Researcher: What does the target surface under the binder look like? The target is a DUF2750 domain-containing protein from Pseudomonas, perhaps one domain of a longer chain. The binder is a nanobody, with both chains numbered sequentially as shown.
Target: MSRDDRLDYFLHKVSDFEEVWGLHDNGWATSGFADGEAVPFWPEAALAMSCATAEWSGYEARSIPLGDFLVKWLPGMQADRRVCQVFPVPQCQGLVMTADDLARALWQVMD
Starting nanobody: QVKLQQSGGGLVQPGGSLRLSCAASESVSKRSIMGWYRQAPGNQRELVATILRKGSATYADSVKGRFTISRDNAKNTVYLQMNNLEPGDTAVYYCNLEVYPEAFLPDEYWGQGTQVTVSS

Computed backbone of the complex, before any changes:
Amino acid sequence: MSRDDRLDYFLHKVSDFEEVWGLHDNGWATSGFADGEAVPFWPEAALAMSCATAEWSGYEARSIPLGDFLVKWLPGMQADRRVCQVFPVPQCQGLVMTADDLARALWQVMD
Amino acid sequence: QVKLQQSGGGLVQPGGSLRLSCAASESVSKRSIMGWYRQAPGNQRELVATILRKGSATYADSVKGRFTISRDNAKNTVYLQMNNLEPGDTAVYYCNLEVYPEAFLPDEYWGQGTQVTVSS
Repeated sequence: MSRDDRLDYFLHKVSDFEEVWGLHDNGWATSGFADGEAVPFWPEAALAMSCATAEWSGYEARSIPLGDFLVKWLPGMQADRRVCQVFPVPQCQGLVMTADDLARALWQVMD
Repeated sequence: QVKLQQSGGGLVQPGGSLRLSCAASESVSKRSIMGWYRQAPGNQRELVATILRKGSATYADSVKGRFTISRDNAKNTVYLQMNNLEPGDTAVYYCNLEVYPEAFLPDEYWGQGTQVTVSS
């Protein structure tokens, strides 16, 4: 499944179930990206848990309601210049997107 | 211009229940979030609950387990079922619609307000 296929799956799954998944252990999982941080997000808990290895060992999947994601998370991430890593898998990083671009894609798929 | 018409509310004894309704005057954009806010005398307006088009809801901690927001997209209507009401729930309740033509800047619409009074 390519990054573009994973992005499409993420957008439709998140739009349909109206929840986003991250990894959490006394704070949300992040990784370095350029001169800042990337925050990974998954369309399902099991897919997030498949990446709870290495530096994210001991993290657990935690859901974020889509309303909170769109209204609080993505605007805050854009302001902090943190980017989204959409649907990583154990063998491949997710698609890196700005918070603004991800928000627009999510609203657009609801059309 | 979308208009939000509220109904329901009134006077109820502690432990009682009320159901608020809010109907939009036209079809609501799929890029929308509907919700309820409330304002008691002397306080700022506070969020009570929100709901997305497919039913995902969030609640203020003070109402979790007692209030349920729901949405009927065919009728362009949002509801607030309020159970086990307490005197602290006394407020004017406002229906809210946010429509997102852009990523982060909504067009906001507000209902006229509905008084809910819980007698002690």

Modeller: It is mostly helical, with three areas that matter. The first holds the target's Trp107, Met110 and Asp111, and the binder's CDR1 sits there. The second, under CDR2, runs from the target's Asp16 and Glu18 to Pro65, Leu66 and Gly67. CDR3 meets Trp107 and a further patch around the target's Asp100 and Ala103. Every structure and every effect here comes from a structure prediction model, and no experiment has confirmed any of it.

Researcher: The starting nanobody is the first template. Would you be able to tell me whether Arg31Met/Leu52Ile/Ser56Trp damages its interface with the target? Arg31 lies on the target's Trp107 and salt-bridges Asp111, Leu52 touches Glu18, Leu66 and Gly67, and Ser56 hydrogen-bonds with Glu18.

Modeller: Yes, binding likely suffers, and badly, so the template stays. The model can't place this candidate reliably, so no new contacts can be read. One likely factor is that Met31 has no charge to offer Asp111, but the three edits can't be separated.

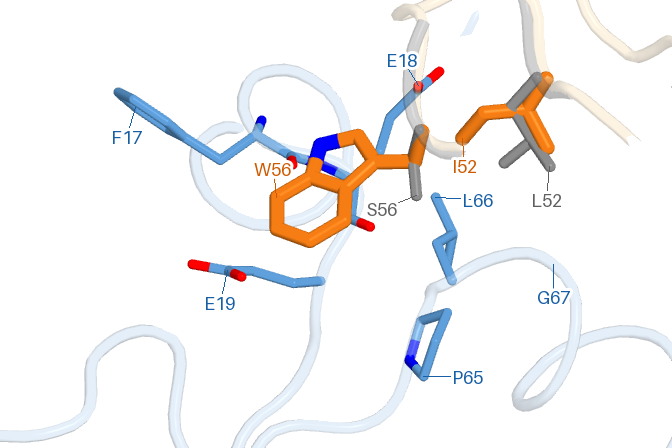
Ser56Trp and Leu52Ile, laid onto the earlier design's pose near the target's Glu18, Pro65, Leu66 and Gly67, with old side chains gray, new ones orange and target residues blue. Only one of the repeated predictions is pictured each time, with dashes for its possible hydrogen bonds; some don't hold up in repeat predictions, and the text doesn't count them.

Researcher: Does Ser56Gly/Tyr100Phe reduce the binder's affinity for the target? Ser56 has those Glu18 hydrogen bonds, and Tyr100 rests on Trp107.

Modeller: Yes, predicted affinity drops sharply, and the template is unchanged. Again there is no dependable pose. Both edits remove a hydroxyl group, which may matter, though the pair doesn't show which loss counts.

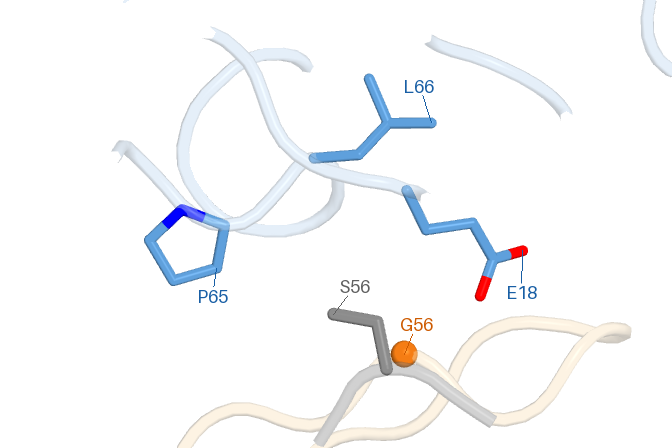
Ser56Gly near the target's Glu18, Pro65 and Leu66.

Researcher: Explain how Lys54Arg/Pro101Ile/Glu102Asp changes binding. Lys54 salt-bridges the target's Asp16 and also contacts Glu18, Pro101 has no steady contact, and Glu102 only grazes Trp107.

Modeller: It boosts predicted binding, by a plain margin, and this candidate becomes the template. Arg54 keeps every contact Lys54 had, Ile101 still touches nothing steadily, and Asp102 gains a salt bridge to the target's Arg104. That opposite-charge pairing probably helps, but the credit can't be divided among the three.

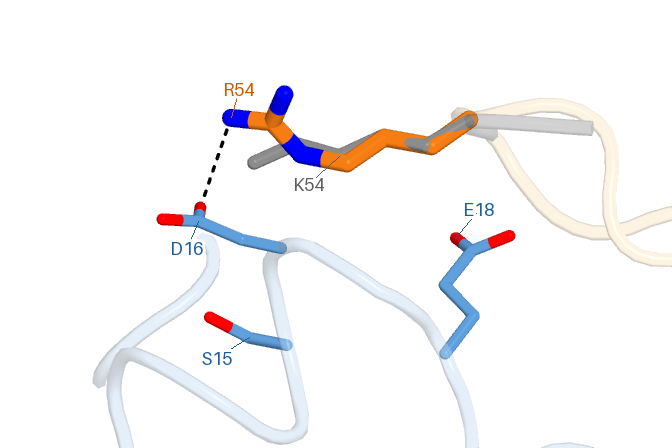
Lys54Arg near the target's Ser15, Asp16 and Glu18.

Researcher: How does Lys30Arg/Tyr100Phe change affinity for the target? Lys30 contacts Met110 and Asp111, and Tyr100 contacts Trp107.

Modeller: Probably lowers it, plainly though not drastically, so the template holds. Arg30 keeps Met110 but loses Asp111, while the binder's Arg31 picks up contact with Asp111. Phe100 still lies on Trp107. These contacts don't settle which edit costs more.

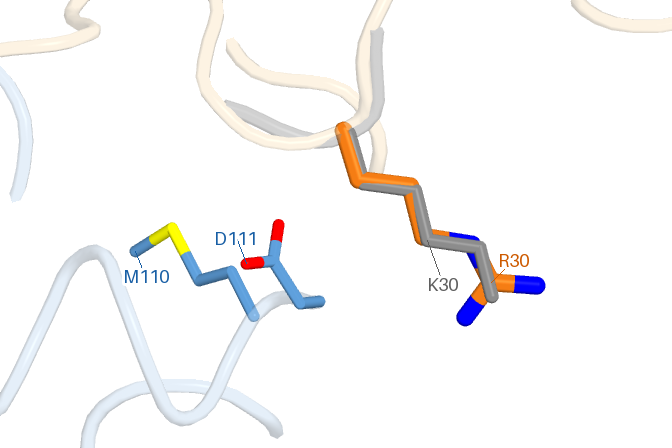
Lys30Arg near the target's Met110 and Asp111.

Researcher: Say we engineered Arg31Lys/Phe104Leu into the binder. Gain, loss, or no real change in binding? Arg31 touches Trp107 and Gln108 and salt-bridges Asp111. Phe104 covers the target's Leu74, Pro75, Gln78, Asp100 and Ala103.

Modeller: A large predicted loss, and the template stays. Lys31 keeps the salt bridge but drops Gln108, and Leu104 keeps all of Phe104's neighbours. Elsewhere, Lys30 loses Met110 and Arg54 loses its backbone hydrogen bond to Glu18. Leu is smaller than Phe and not aromatic, which may contribute, but the contacts don't explain so large a drop.

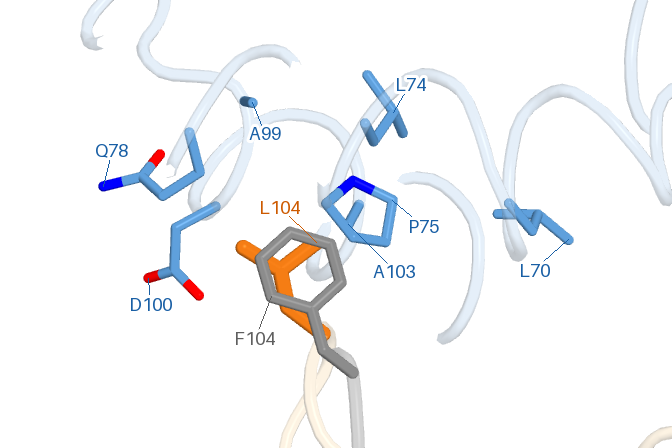
Phe104Leu near the target's Leu70, Leu74, Pro75, Gln78, Asp100 and Ala103.

Researcher: What happens to binding of the target when the binder carries Glu98Leu/Tyr100Phe? Glu98 has no steady contact, and Tyr100 sits on Trp107.

Modeller: Binding probably deteriorates, and severely, so the template is kept. The pose is too uncertain to interpret. Phe100 again lacks the hydroxyl, but Leu98 changes alongside it, so the cause stays open.

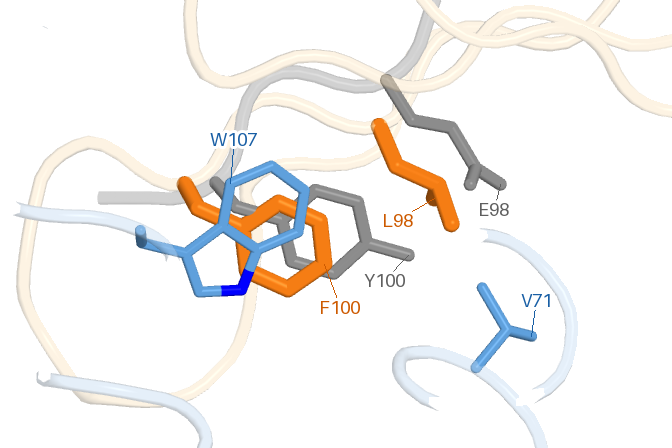
Tyr100Phe and Glu98Leu near the target's Val71 and Trp107.

Researcher: Would you be able to tell me whether Ser56Arg/Thr58Lys damages the interface? Ser56 contacts Glu18, including a backbone hydrogen bond, and Thr58 rests on Pro65.

Modeller: Yes, binding likely suffers a great deal, and the template stands. No contacts can be trusted here. Positive charge might seem welcome beside Glu18, yet both new side chains are much larger than the old ones, so crowding is a plausible cause.

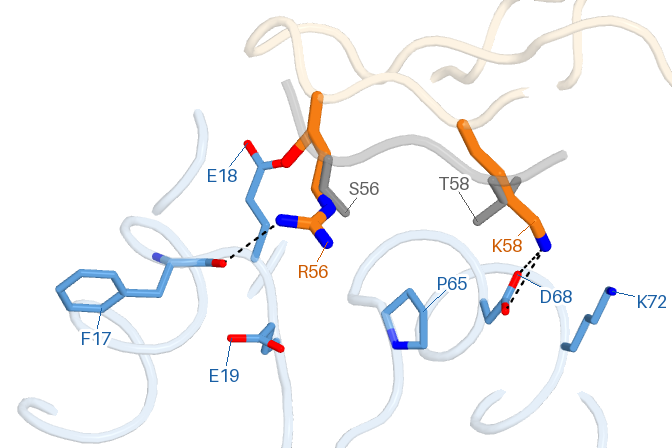
Ser56Arg and Thr58Lys near the target's Glu18, Pro65, Asp68 and Lys72.

Researcher: Does Lys30Arg/Glu98Leu/Tyr100Phe reduce the binder's affinity? The old residues are familiar: Lys30 on Met110 and Asp111, Glu98 on nothing steady, Tyr100 on Trp107.

Modeller: Yes, predicted affinity falls heavily, and the template remains. Arg30 holds Asp111 but not Met110, Leu98 finds no steady partner, and Phe100 keeps Trp107. Arg54 even gains a hydrogen bond to the backbone of the target's Ser15. The contacts alone don't account for the fall.

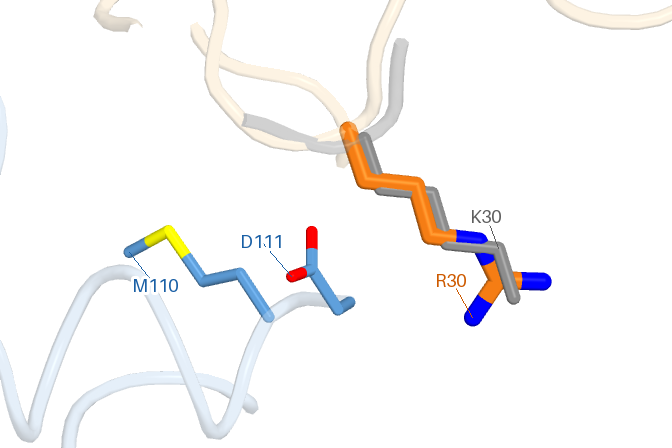
Lys30Arg near the target's Met110 and Asp111.

Researcher: Explain how Leu52Ile/Arg54His/Tyr100His changes binding. Leu52 touches Glu18, Leu66 and Gly67, Arg54 salt-bridges Asp16, and Tyr100 lies on Trp107.

Modeller: It strongly erodes predicted binding, so the template is retained. The placement is unreliable. His usually carries less positive charge than Arg, which would weaken the pairing with Asp16, but three edits share the blame.

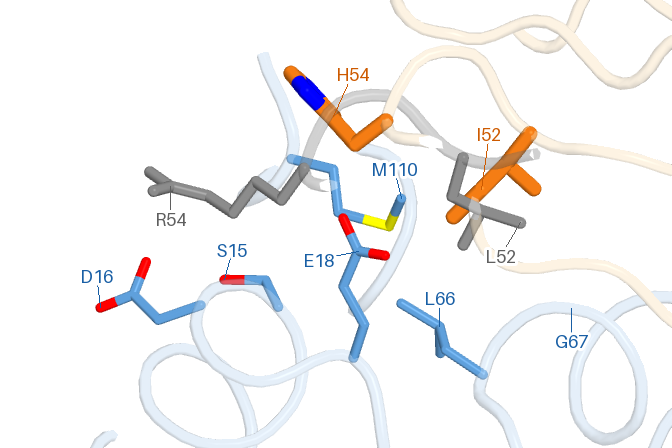
Leu52Ile and Arg54His near the target's Ser15, Asp16, Glu18, Leu66 and Gly67.

Researcher: How does Ile33Val/Leu52Lys/Arg54Val change affinity for the target? Ile33 contacts Trp107, while Leu52 and Arg54 have the contacts just described.

Modeller: Probably lowers it by a wide margin, leaving the template in place. With no trustworthy pose, the clearest inference is that uncharged Val54 can't replace the salt bridge to Asp16. The separate effects remain unknown.

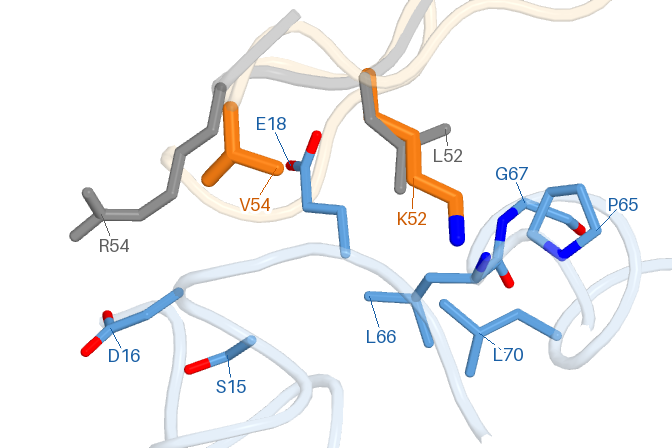
Arg54Val and Leu52Lys, laid onto the earlier design's pose near the target's Asp16, Glu18, Leu66 and Leu70.

Researcher: Say we engineered Lys30Arg/Glu98Leu, leaving Tyr100 alone. Gain, loss, or no real change? Lys30 touches Met110 and Asp111, and Glu98 touches nothing steadily.

Modeller: A plain predicted gain, and this candidate becomes the template. Arg30 keeps Asp111, and Leu98 now lies on Trp107, a sensible match of two nonpolar side chains. The pose shifts: Arg31 gives up Trp107 and its Asp111 salt bridge, but its side chain hydrogen-bonds to the backbone of Gln108 and Met110. This pair also isolates an earlier edit. Adding Tyr100Phe to it gave the heavy predicted loss, so in that setting the Tyr hydroxyl appears to matter.

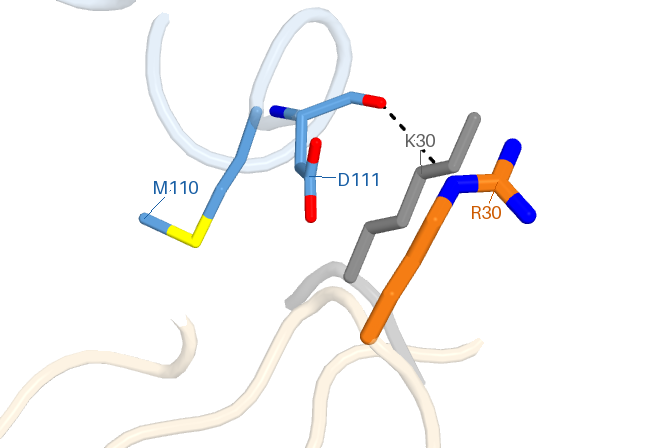
Lys30Arg near the target's Met110 and Asp111.

Researcher: What happens to binding when the binder carries Ser32Thr/Leu52Ile/Ser56Lys? Ser32 only brushes Trp107 and Met110, Leu52 touches Glu18 and Leu66, and Ser56 touches Glu18.

Modeller: Binding probably deteriorates greatly, and the template stays. The model gives no firm pose. Lys56 is much longer than Ser, so it may fit poorly, though its companions could be responsible.

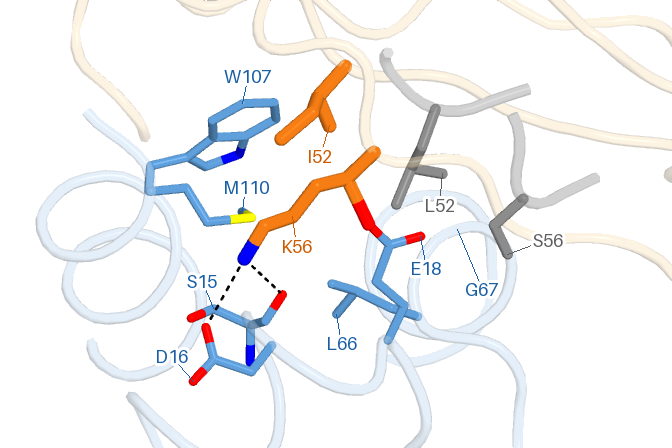
Leu52Ile and Ser56Lys near the target's Asp16, Glu18, Leu66 and Gly67.

Researcher: Would you be able to tell me whether Met34Tyr/Tyr100Phe damages the interface? Met34 has no steady contact. In this template Tyr100 touches Trp107 and Gln108 and hydrogen-bonds to Gln108.

Modeller: Yes, binding likely suffers badly, so the template is unchanged. Phe100 still touches both residues but loses the hydrogen bond, as expected without a hydroxyl. Tyr34 makes no steady contact, though its own effect can't be excluded.

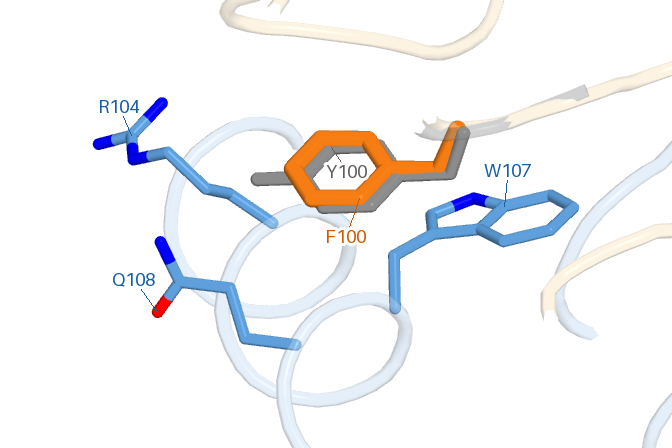
Tyr100Phe near the target's Arg104, Trp107 and Gln108.

Researcher: Does Arg53Asn/Leu98Glu/Ala103Gly reduce affinity? Arg53 has no steady contact, Leu98 lies on Trp107, and Ala103 is marginal to Arg104.

Modeller: Yes, predicted affinity decreases severely, and the template holds. Glu98 loses Trp107, plausibly because a charged group suits that ring less well than Leu. Asn53 and Gly103 make only fleeting contacts. The pose shifts, and Arg31 trades its hydrogen bonds to the target backbone for contact with Trp107 and Asp111.

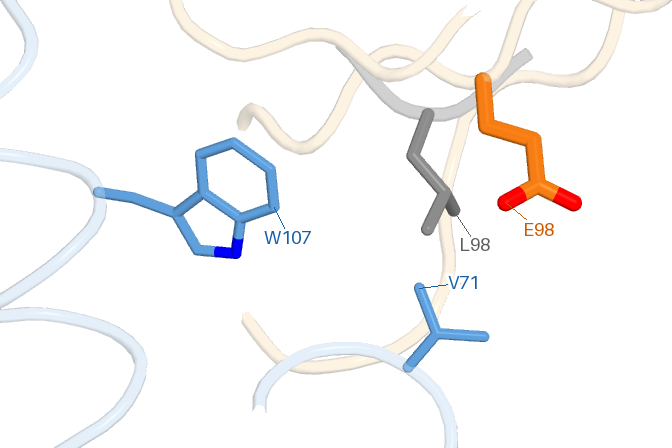
Leu98Glu near the target's Val71 and Trp107.

Researcher: Explain how Arg30Thr/Leu98Ala/Phe104Asp changes binding. Arg30 touches Asp111, Leu98 touches Trp107, and Phe104 touches Asp100 and Arg104.

Modeller: It greatly erodes predicted binding, so the template stays. Thr30 hardly reaches Asp111, and Ala98 keeps Trp107 with a smaller side chain. Asp104 gains a salt bridge to Arg104 but loses Asp100, where two negative charges would tend to repel. Tyr100 also loses its hydrogen bond to Gln108. No single edit can be blamed.

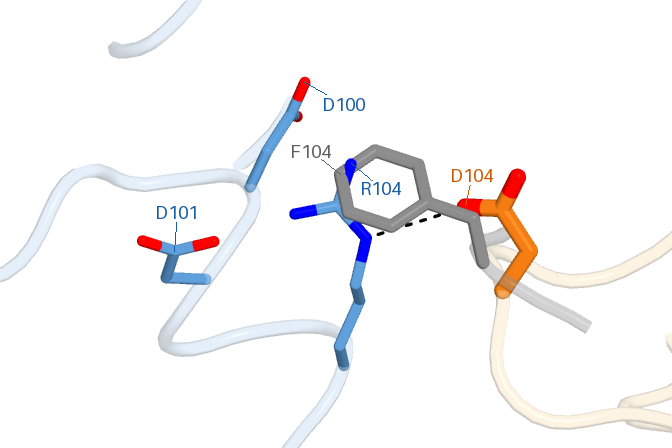
Phe104Asp near the target's Asp100, Asp101 and Arg104.

Researcher: How does Arg53Asn/Tyr100Phe change affinity for the target? Arg53 lacks a steady contact, and Tyr100 has Trp107 plus the Gln108 hydrogen bond.

Modeller: Probably lowers it, again by a large margin, and the template is kept. The pose is unreliable, but losing the Tyr hydroxyl is a likely contributor.

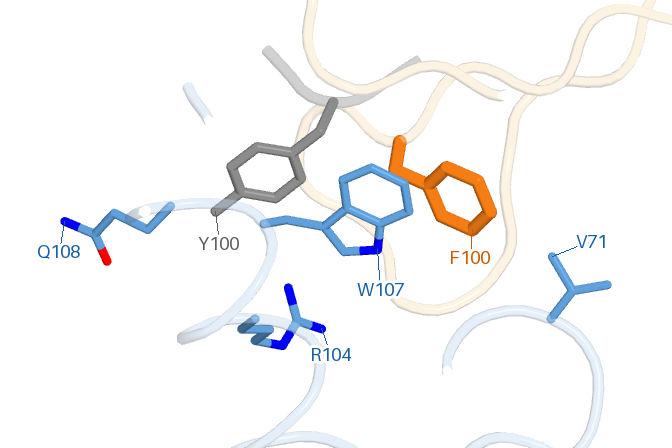
Tyr100Phe near the target's Val71, Arg104, Trp107 and Gln108.

Researcher: So which design ends up best?

Modeller: The template from Lys30Arg/Glu98Leu, which also carries Lys54Arg/Pro101Ile/Glu102Asp. It is predicted to bind far better than the starting nanobody.
Final nanobody: QVKLQQSGGGLVQPGGSLRLSCAASESVSRRSIMGWYRQAPGNQRELVATILRRGSATYADSVKGRFTISRDNAKNTVYLQMNNLEPGDTAVYYCNLLVYIDAFLPDEYWGQGTQVTVSS

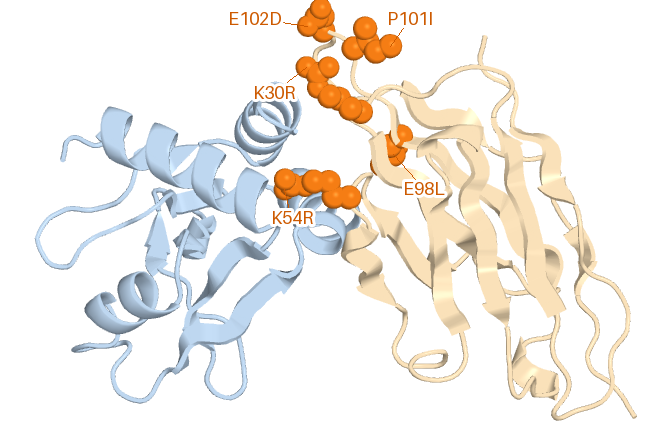
The whole final complex, with the target pale blue, the binder pale orange, and the side chains that differ from the start shown as orange spheres.

Researcher: What does this target want from a binder?

Modeller: The predictions favor a polar, aromatic Tyr at binder position 100, against the target's Trp107 and Gln108. Phe lost every time, once in a comparison that isolates it, and His lost in company. At 98, they favor Leu on Trp107, provided Tyr100 stays; Glu and Ala both appear in losing sets.

In CDR1, Arg fits at 30 near Asp111 and at 31, where it reaches the target's backbone. Lys31 and Met31 both came with losses. In CDR2, a long basic side chain at 54 suits Asp16 and Glu18, while His and Val sit in losing candidates. Leu52 and small, polar Ser56 look worth keeping: Ile or Lys at 52, and Gly, Trp, Arg or Lys at 56, never appear in a gain. Thr58 beside Pro65 and aromatic Phe104 also look best left alone.

Apart from Tyr100Phe, these warnings rest on edits made together, so they are cautions, not proofs.